Interviewer: What is the target, and what are the two starting sequences? I have it as an IS200/IS605 family transposase from Planctomycetota, possibly just one domain of it, facing a 91-residue minibinder.
Target: MAAHIQLLYHLVFSTKERKPLLRNDELRETVWDYMAGVAHNLQGNALRIGGYYDHAHVLVRIPAKQAVSDFVRQLKCNTSKYINEEKRIQLKFHWQDGYGAFTVSNSQKQSVIDYIDRQLDHHRMRTFKEEYLAMLEAHEVEYDPKYIWE
Starting binder: DAIDFAISLFESGFDTAEEAADILQKKFKKLSSKDKKKFVKELAKKAAKLFKKNGLGKIQFYFSDDDDDAEDMLFIIIEFLRFFADWKKNR

A model of the two together, with the target as the first chain:
């Protein structure tokens, strides 16, 4: 009988061309919830899912016998099908083909969970800063990049 | 070399992580399509070495054959390097 060991991975993948298709908070939370269900149906277990308008962070246990690439492919495929067929948005939803993954030890698990939990606020602040600078440049306002956020 | 410098900034920790990300994005933007793909593959290798050096798990990146995927992959690699800097700060 093969071992039933599950390995813990932190997965990251984005929407195609980083289109902000998950901007709506209710939609994004629904997508995270659905994605957790897909992971369970693939015999994995998602410990945390989060991200932003254009990408997902997934901390997930995957059976050691299953290739990570196959798991990610099926996770993406089933999730995008759900979004498109349920008419949750008017635009066609696509994930990029690529992804990143790293193995996570039990000692690192909480650090990854905490990082995922910070992603929404972190990216909102980064987006705010980028939009504010773009506004200043559009109005030809000079600023010193080193000191502007003091 | 911009990659080596940026990696050293991520390794220095959280306070320099956004400067490191900016350096990578600015260098990437100026490259040809061929060089963009080479750049992100080199960055991926350096990020994986940084994780291994610091006792973090094995990192792997899947690159599609589509040349248009390089910018999306740069973003993903930078997200992992931001995680590294955050993790190091909070140890």
């Amino acid at each position: 009988m093969a071992a039933h060991i599950q390995l813990l991975y932190h997965l990251v993948f984005s929407t195609k061309e980083r289109k902000p298709l998950l901007r709506n908070d209710e939609l994004r939370e629904t997508v995270w919830d659905y994605m957790a269900g897909v992971a369970h149906n693939l015999q994995g277990n998602a410990l945390r899912i989060g991200g932003y308008y254009d990408h997902a962070h997934v901390l997930v246990r995957i059976p050691a016998k299953q290739a990570v690439s196959d798991f990610v492919r099926q996770l993406k495929c089933n999730t995008s099908k759900y979004i498109n067929e349920e008419k949750r948005i008017q635009l066609k939803f696509h994930w990029q083909d690529g992804y990143g993954a790293f193995t996570v030890s039990n000692s690192q698990k909480q650090s990854v969970i905490d990082y995922i939990d910070r992603q929404l606020d972190h990216h909102r602040m980064r987006t705010f800063k980028e939009e504010y600078l773009a506004m200043l440049e559009a109005h030809e306002v000079e600023y010193d990049p080193k000191y502007i956020w003091e | 070399d911009a990659i080596d410098f940026a990696i050293s900034l991520f390794e220095s920790g959280f306070d320099t992580a956004e400067e490191a990300a900016d350096i990578l994005q600015k260098k990437f933007k100026k490259l040809s399509s061929k060089d963009k793909k080479k750049f992100v593959k080199e960055l991926a290798k350096k990020a994986a070495k940084l994780f291994k050096k610091n006792g973090l798990g094995k990192i792997q990146f899947y690159f599609s054959d589509d040349d248009d995927d390089a910018e999306d992959m740069l973003f993903i690699i930078i997200e992992f390097l931001r995680f590294f800097a955050d993790w190091k700060k909070n140890r």

Designer: That's right. The structures are computed, and whether a replacement strengthens, weakens or preserves binding is also judged by computation, not measured.

Interviewer: Where does the binder sit?

Designer: On a patch built from two target strands, H10 to S14 and Y99 to T103, plus a helix running from Q108 to Q119. F102 is a greasy center, while K16, R18 and R118 add positive charge and H55 and H57 add polar rings. In the starting model, the binder's strand, residues 59 to 62, pairs with the target's Y99 to T103 strand, and its helix 4 lays F80 and F83 over F102.

Interviewer: Start with K58Y+Y62M+E79D. The binder's K58 makes backbone hydrogen bonds to the target's T103, Y62 pairs with and packs against Y99, and E79 hydrogen-bonds to H57 and H123. Will this mutant let the binder engage the target more strongly?

Designer: No, far less strongly, by prediction. The template stays as it is. The model doesn't settle on a trustworthy placement, so there are no new contacts to read, and the loss can't be pinned on any one of the three.

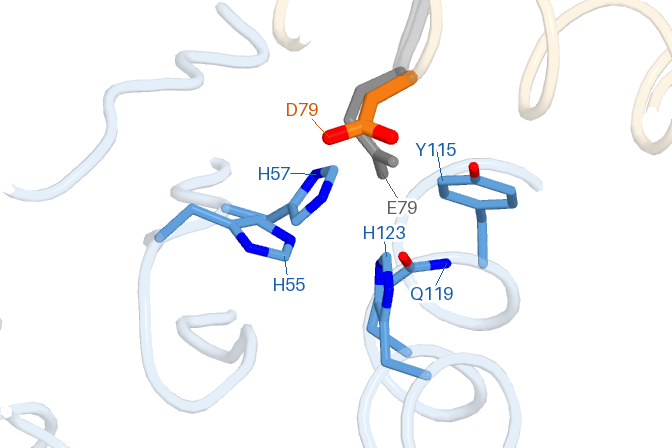
E79D with the old side chain in gray, the new one in orange and target residues H55, H57 and H123 among those in blue, the mutant laid onto the earlier design's pose. Here and below, any dashes link polar atoms that lie close in one sampled model; the description keeps to bonds found in a majority of the models.

Interviewer: Next, F80H alone. The binder's F80, on helix 4, sits against the target's H10, V12, G100, A101 and F102. Is the effect on affinity positive, negative or null?

Designer: Negative, and the predicted drop is large, so F80 stays. Again no dependable pose emerges. A likely reason is that histidine is smaller and more polar than phenylalanine, a poor match for a largely hydrophobic surface.

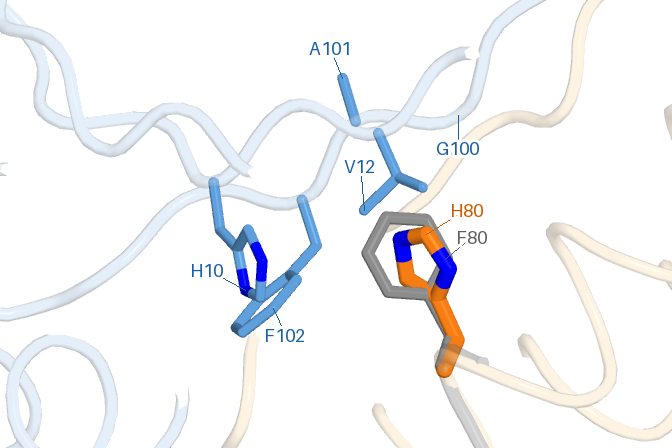
F80H with the old side chain in gray, the new one in orange and target residues H10, V12, G100, A101 and F102 in blue, the mutant laid onto the earlier design's pose.

Interviewer: Now D22L+D69M+D86Y. The binder's D22 has no lasting contact, D69 hydrogen-bonds to the target's Q96, and D86 packs on Y115 and forms a salt bridge with R118. Is this mutant likely to gain or lose affinity?

Designer: Likely to gain, on the predictions, and it becomes the new template. Y86 now covers the target's D114, Y115, R118 and H122 and hydrogen-bonds to R118. L22 reaches L133, while M69 holds nothing consistently. The broad aromatic ring at 86 may help, but the three arrive together and can't be ranked.

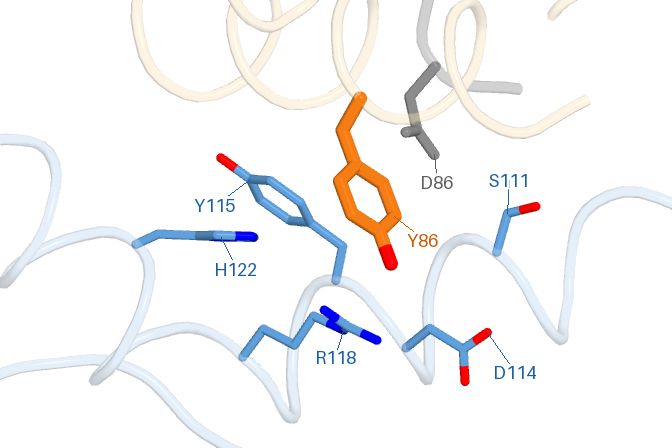
D86Y with the old side chain in gray, the new one in orange and target residues D114, Y115, R118 and H122 among those in blue.

Interviewer: Take L56N+I59W+Q60F. The binder's L56 lies on the target's Q108, I59 lies on F102, and Q60 pairs backbone to backbone with A101. Will the binder engage the target more strongly?

Designer: No, it is predicted to bind far less strongly, and the template is unchanged. N56 hydrogen-bonds to Q108 and touches F102, W59 stays on F102, and F60 keeps its pairing and adds packing on A101. But the binder's F83 loses F102. Perhaps the bulkier side chains crowd it out, though the mutant doesn't show which one matters.

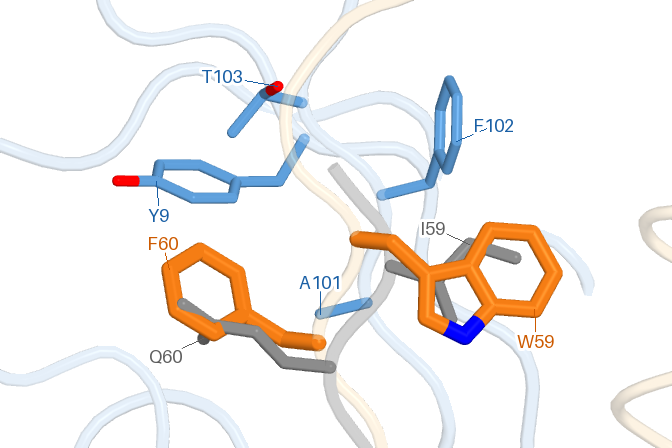
Q60F and I59W with the old side chains in gray, the new ones in orange and target residues Y9, A101, F102 and T103 in blue.

Interviewer: F14E, then. The binder's F14, on helix 2, packs against the target's H122. Positive, negative or null for affinity?

Designer: Positive, as predicted, and E14 is carried forward. It forms a salt bridge with the target's R118. Opposite charges are the probable reason, and the gain comes even though the binder's E18 gives up its own salt bridge with R126.

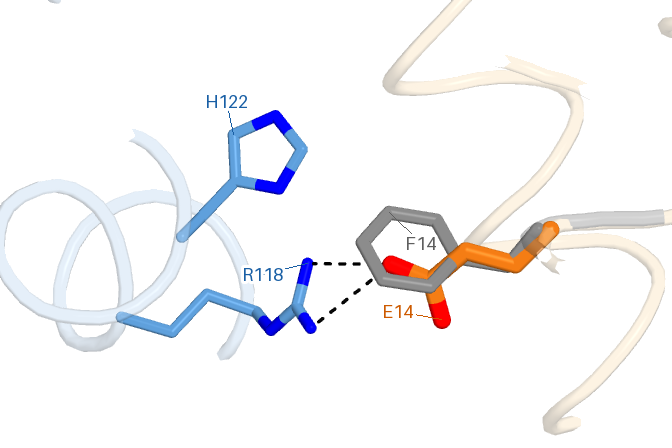
F14E with the old side chain in gray, the new one in orange and target residues R118 and H122 in blue.

Interviewer: What about E79L? The binder's E79 packs on the target's V12 and H55 and hydrogen-bonds to H55, H57 and H123. Is the mutant likely to gain or lose affinity?

Designer: Likely to lose some, according to the model, so E79 stays in the template. L79 still packs on V12 and H55, but the hydrogen bonds to the histidines are gone. Leucine has no polar group to replace them, which probably accounts for the loss.

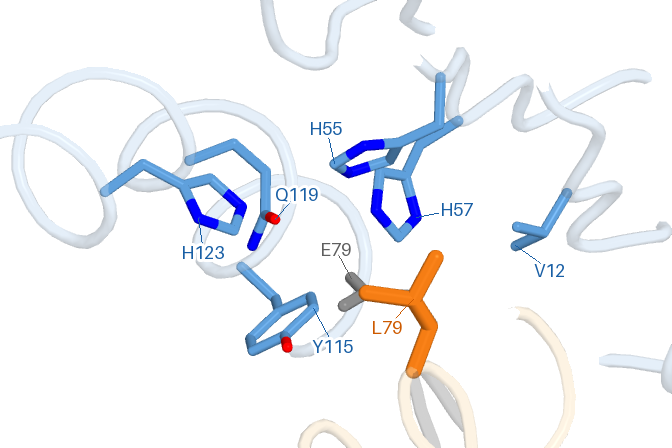
E79L with the old side chain in gray, the new one in orange and target residues V12, H55, H57 and H123 among those in blue.

Interviewer: G57E+I59A+Y86A next. The binder's G57 only grazes the target's F102, T103 and Q108, I59 packs on F102, and Y86 packs on Y115 and R118. Will this mutant engage the target more strongly?

Designer: No, far less strongly in the prediction, and the template holds. E57 finds no stable partner, A59 still meets F102, and A86 keeps Y115 but drops R118. The binder's D66 also loses its salt bridge with K16. Alanine's small size probably leaves less surface buried, though the share of each replacement is unknown.

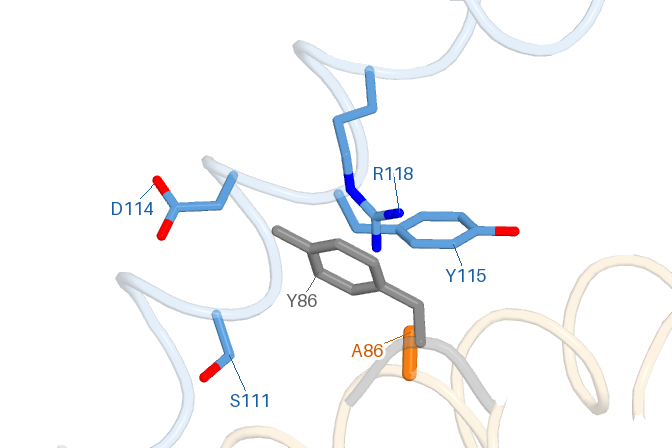
Y86A with the old side chain in gray, the new one in orange and target residues S111, D114, Y115 and R118 in blue.

Interviewer: Y62E alone. The binder's Y62 packs on the target's D97 and Y99 and pairs with Y99 through the backbone. Is the effect positive, negative or null?

Designer: Null, as far as the prediction can tell, so the template keeps Y62. E62 preserves the backbone pairing and adds a hydrogen bond to Y99, but leaves D97. The surviving strand pairing may be why so little changes.

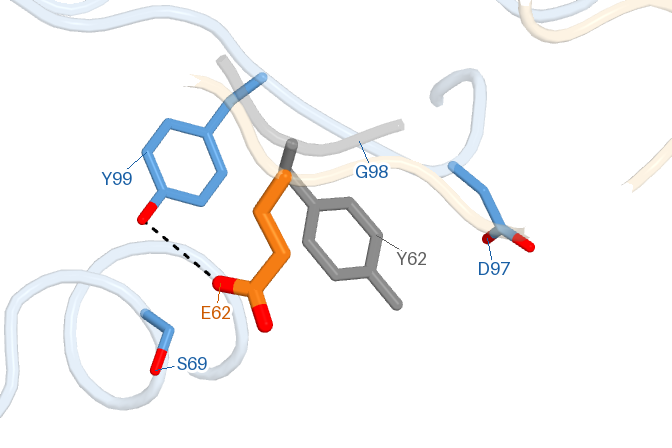
Y62E with the old side chain in gray, the new one in orange and target residues S69, D97, G98 and Y99 in blue.

Interviewer: F83L. The binder's F83 packs against the target's F102, V112 and Y115. Is affinity likely to rise or fall?

Designer: Likely to fall, with a large predicted loss, and F83 is retained. L83 touches only Y115. Leucine is smaller and lacks the aromatic ring, so it probably can't fill the same space.

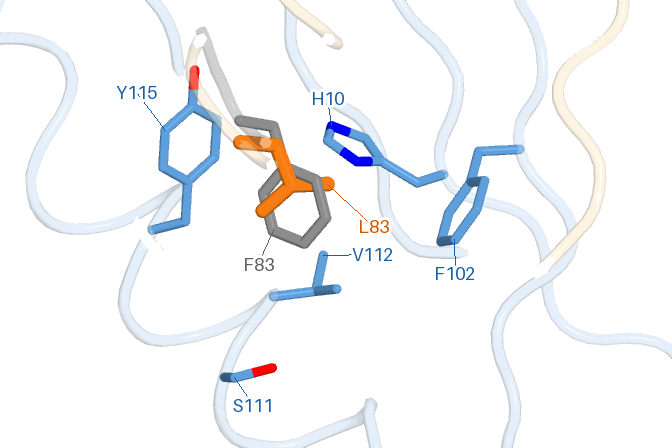
F83L with the old side chain in gray, the new one in orange and target residues F102, V112 and Y115 among those in blue.

Interviewer: Now L56H+I59A+E79Y. The binder's L56 packs on the target's Q108, I59 on F102, and E79 on V12 and H55, with hydrogen bonds to H55, H57 and H123. Does this mutant engage the target more strongly?

Designer: No, far less strongly, the model says, and the template survives. H56 shifts to F102, and A59 remains there. Y79 hydrogen-bonds to H10 and H57 and packs widely, V12 and Y115 included. Those contacts look rich, so they don't explain the drop.

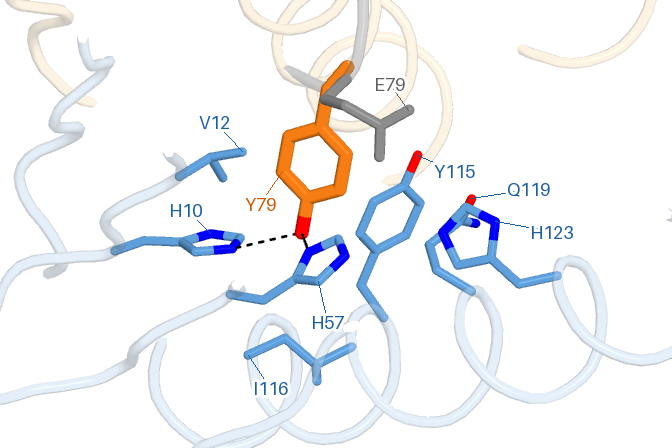
E79Y with the old side chain in gray, the new one in orange and target residues H10, V12, H57 and Y115 among those in blue.

Interviewer: F80H returns, joined by R82Y+Y86F. The binder's F80 packs on the target's V12, G100, A101 and F102, R82 lies against the like-charged R126, and Y86 covers Y115 and R118. Positive, negative or null?

Designer: Negative, and strongly so by prediction; nothing is carried forward. H80 loses A101, Y82 packs on H122 and hydrogen-bonds to R126, and F86 still covers Y115 and R118. The polar histidine again seems a plausible weak point, but this mutant can't isolate it.

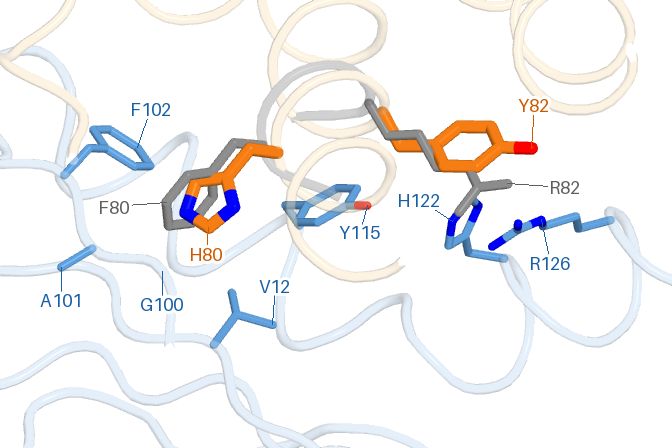
F80H and R82Y with the old side chains in gray, the new ones in orange and target residues V12, G100, F102, H122 and R126 among those in blue.

Interviewer: I59L+Q60E+I76V are all modest swaps. The binder's I59 packs on the target's F102, Q60 pairs with A101 through the backbone, and I76 packs on V12 and Y99. Likely to gain or lose affinity?

Designer: Likely to gain, by the prediction, and all three enter the template. L59 keeps F102, E60 keeps the pairing, and V76 keeps V12 but releases Y99. Elsewhere, the binder's L56 now reaches F102 as well as Q108, and D68 hydrogen-bonds to the backbone of E17. Other contacts vanish, so the source of the gain isn't clear.

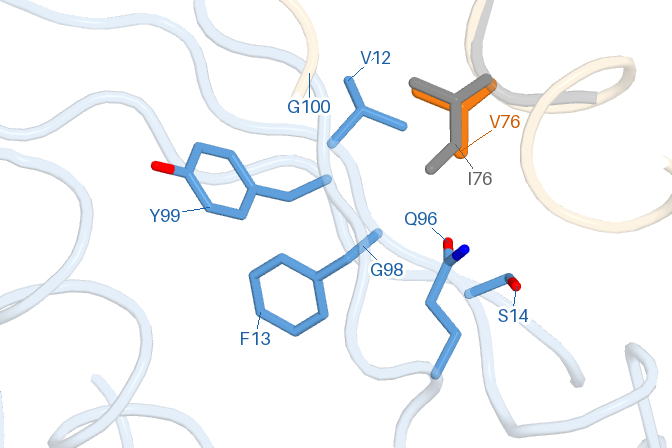
I76V with the old side chain in gray, the new one in orange and target residues V12, G98 and Y99 among those in blue.

Interviewer: L56F+D72Y+Y86R. The binder's L56 packs on the target's F102 and Q108, D72 hydrogen-bonds to the backbone of E17 and packs on Q96, and Y86 packs on Y115 and R118. Will the binder hold on more strongly?

Designer: No, much less strongly in the prediction, and the template is untouched. The model gives no reliable placement. Arginine at 86 would bring positive charge near R118, a possible problem, but the three effects can't be separated.

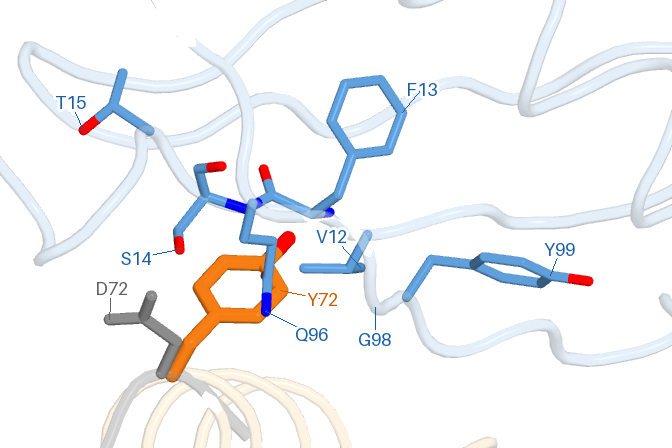
D72Y with the old side chain in gray, the new one in orange and target residues V12, T15, Q96 and Y99 among those in blue, the mutant laid onto the earlier design's pose.

Interviewer: K58H, by itself. The binder's K58 pairs backbone to backbone with the target's T103. What is the effect on affinity?

Designer: Negative, with a large predicted loss, so K58 remains. No trustworthy pose appears. The known contact is through the backbone, so it doesn't explain why this side chain matters.

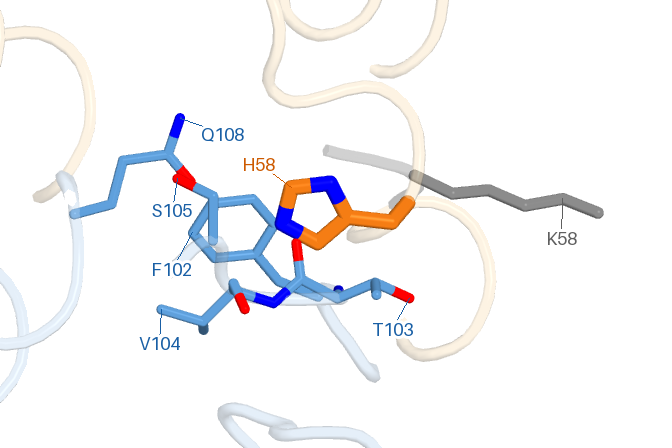
K58H with the old side chain in gray, the new one in orange and target residues F102, T103 and Q108 among those in blue, the mutant laid onto the earlier design's pose.

Interviewer: L56H+G57F+D68K. The binder's L56 packs on the target's F102 and Q108, and G57 just grazes that area. D68 forms a salt bridge with K16 and hydrogen-bonds to the backbone of E17. Gain or loss?

Designer: Likely a large loss, on the computed ranking, and the template stands. H56 has no durable contact, F57 only skims F102 and T103, and K68 packs on E17 alone. Swapping negative for positive charge opposite K16 probably hurts, though it isn't tested separately.

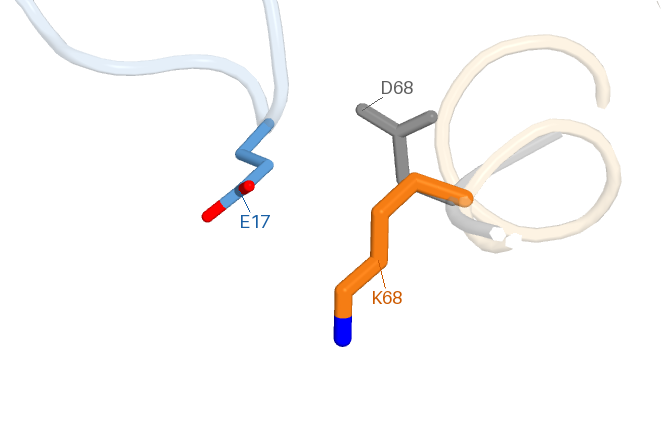
D68K with the old side chain in gray, the new one in orange and target residue E17 in blue, the old binder laid onto the new pose.

Interviewer: And E14Y+F61T+S64K? The binder's E14 forms a salt bridge with the target's R118, F61 packs on G100, and S64 packs on D97. Does this mutant engage the target more strongly?

Designer: No, far less strongly, as predicted, and the template is kept. The whole binder shifts. Y14 turns to H122, T61 makes only light contact with Y99 and G100, and K64 has no steady partner. Losing the charge pair at 14 and the large ring at 61 may both contribute.

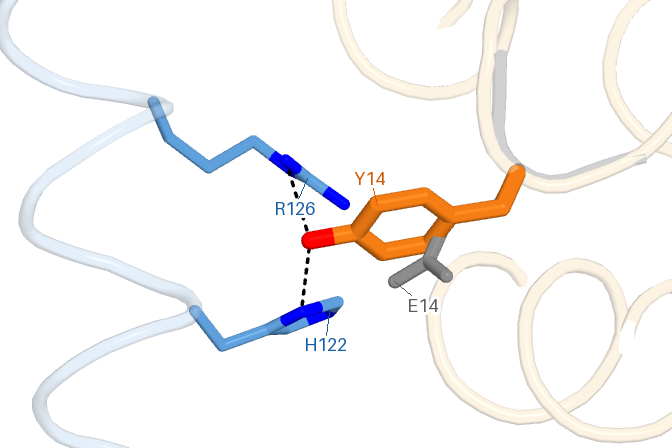
E14Y with the old side chain in gray, the new one in orange and target residues H122 and R126 in blue, the old binder laid onto the new pose.

Interviewer: Which design comes out best overall?

Designer: The I59L+Q60E+I76V mutant, which also carries D22L, D69M, D86Y and F14E. It is predicted to bind far better than the starting design, with a confident modelled interface. Whether it really binds is unknown.
Final binder: DAIDFAISLFESGEDTAEEAALILQKKFKKLSSKDKKKFVKELAKKAAKLFKKNGLGKLEFYFSDDDDMAEDMLFVIIEFLRFFAYWKKNR

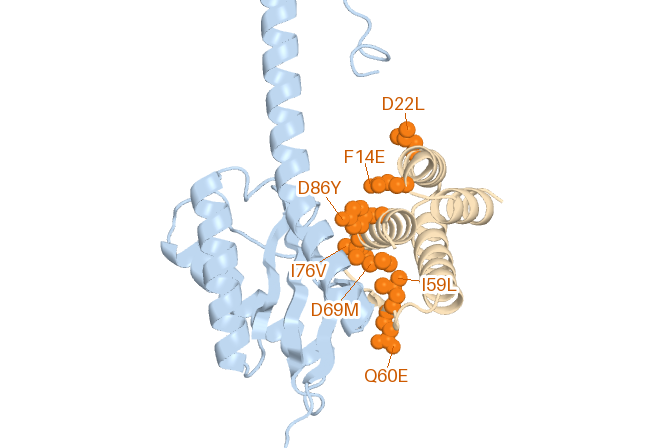
The whole final complex, with the target in pale blue, the binder in pale orange and the side chains that differ from the start as orange spheres.

Interviewer: So what does this target want from a binder?

Designer: The predictions favor large aromatic side chains at the binder's 80 and 83, over the target's F102 and its neighbors. F80H and F83L each fail badly alone. At 79 they favor glutamate, which can hydrogen-bond to the target's histidines; leucine alone is worse there. At 14, a negative charge facing R118 beats phenylalanine. Lysine at 58 also looks important, since histidine alone is costly, but the contacts don't say why.

The rest is less certain, because the replacements came in groups. Tyrosine at 86 appears in a gain, while alanine, phenylalanine and arginine there appear only in losing groups. Leucine at 56 and a mid-sized greasy residue at 59, leucine or isoleucine, look safest beside F102. Aspartate at 68 suits K16. The strand pairing through 60 and 62 should be preserved, although 62 itself tolerates glutamate.

What to avoid, then, is polar or shrunken side chains over F102, and probably positive charge facing K16 or R118. Extra contacts are no guarantee either: the E79Y group gains several and is still predicted to bind far more weakly.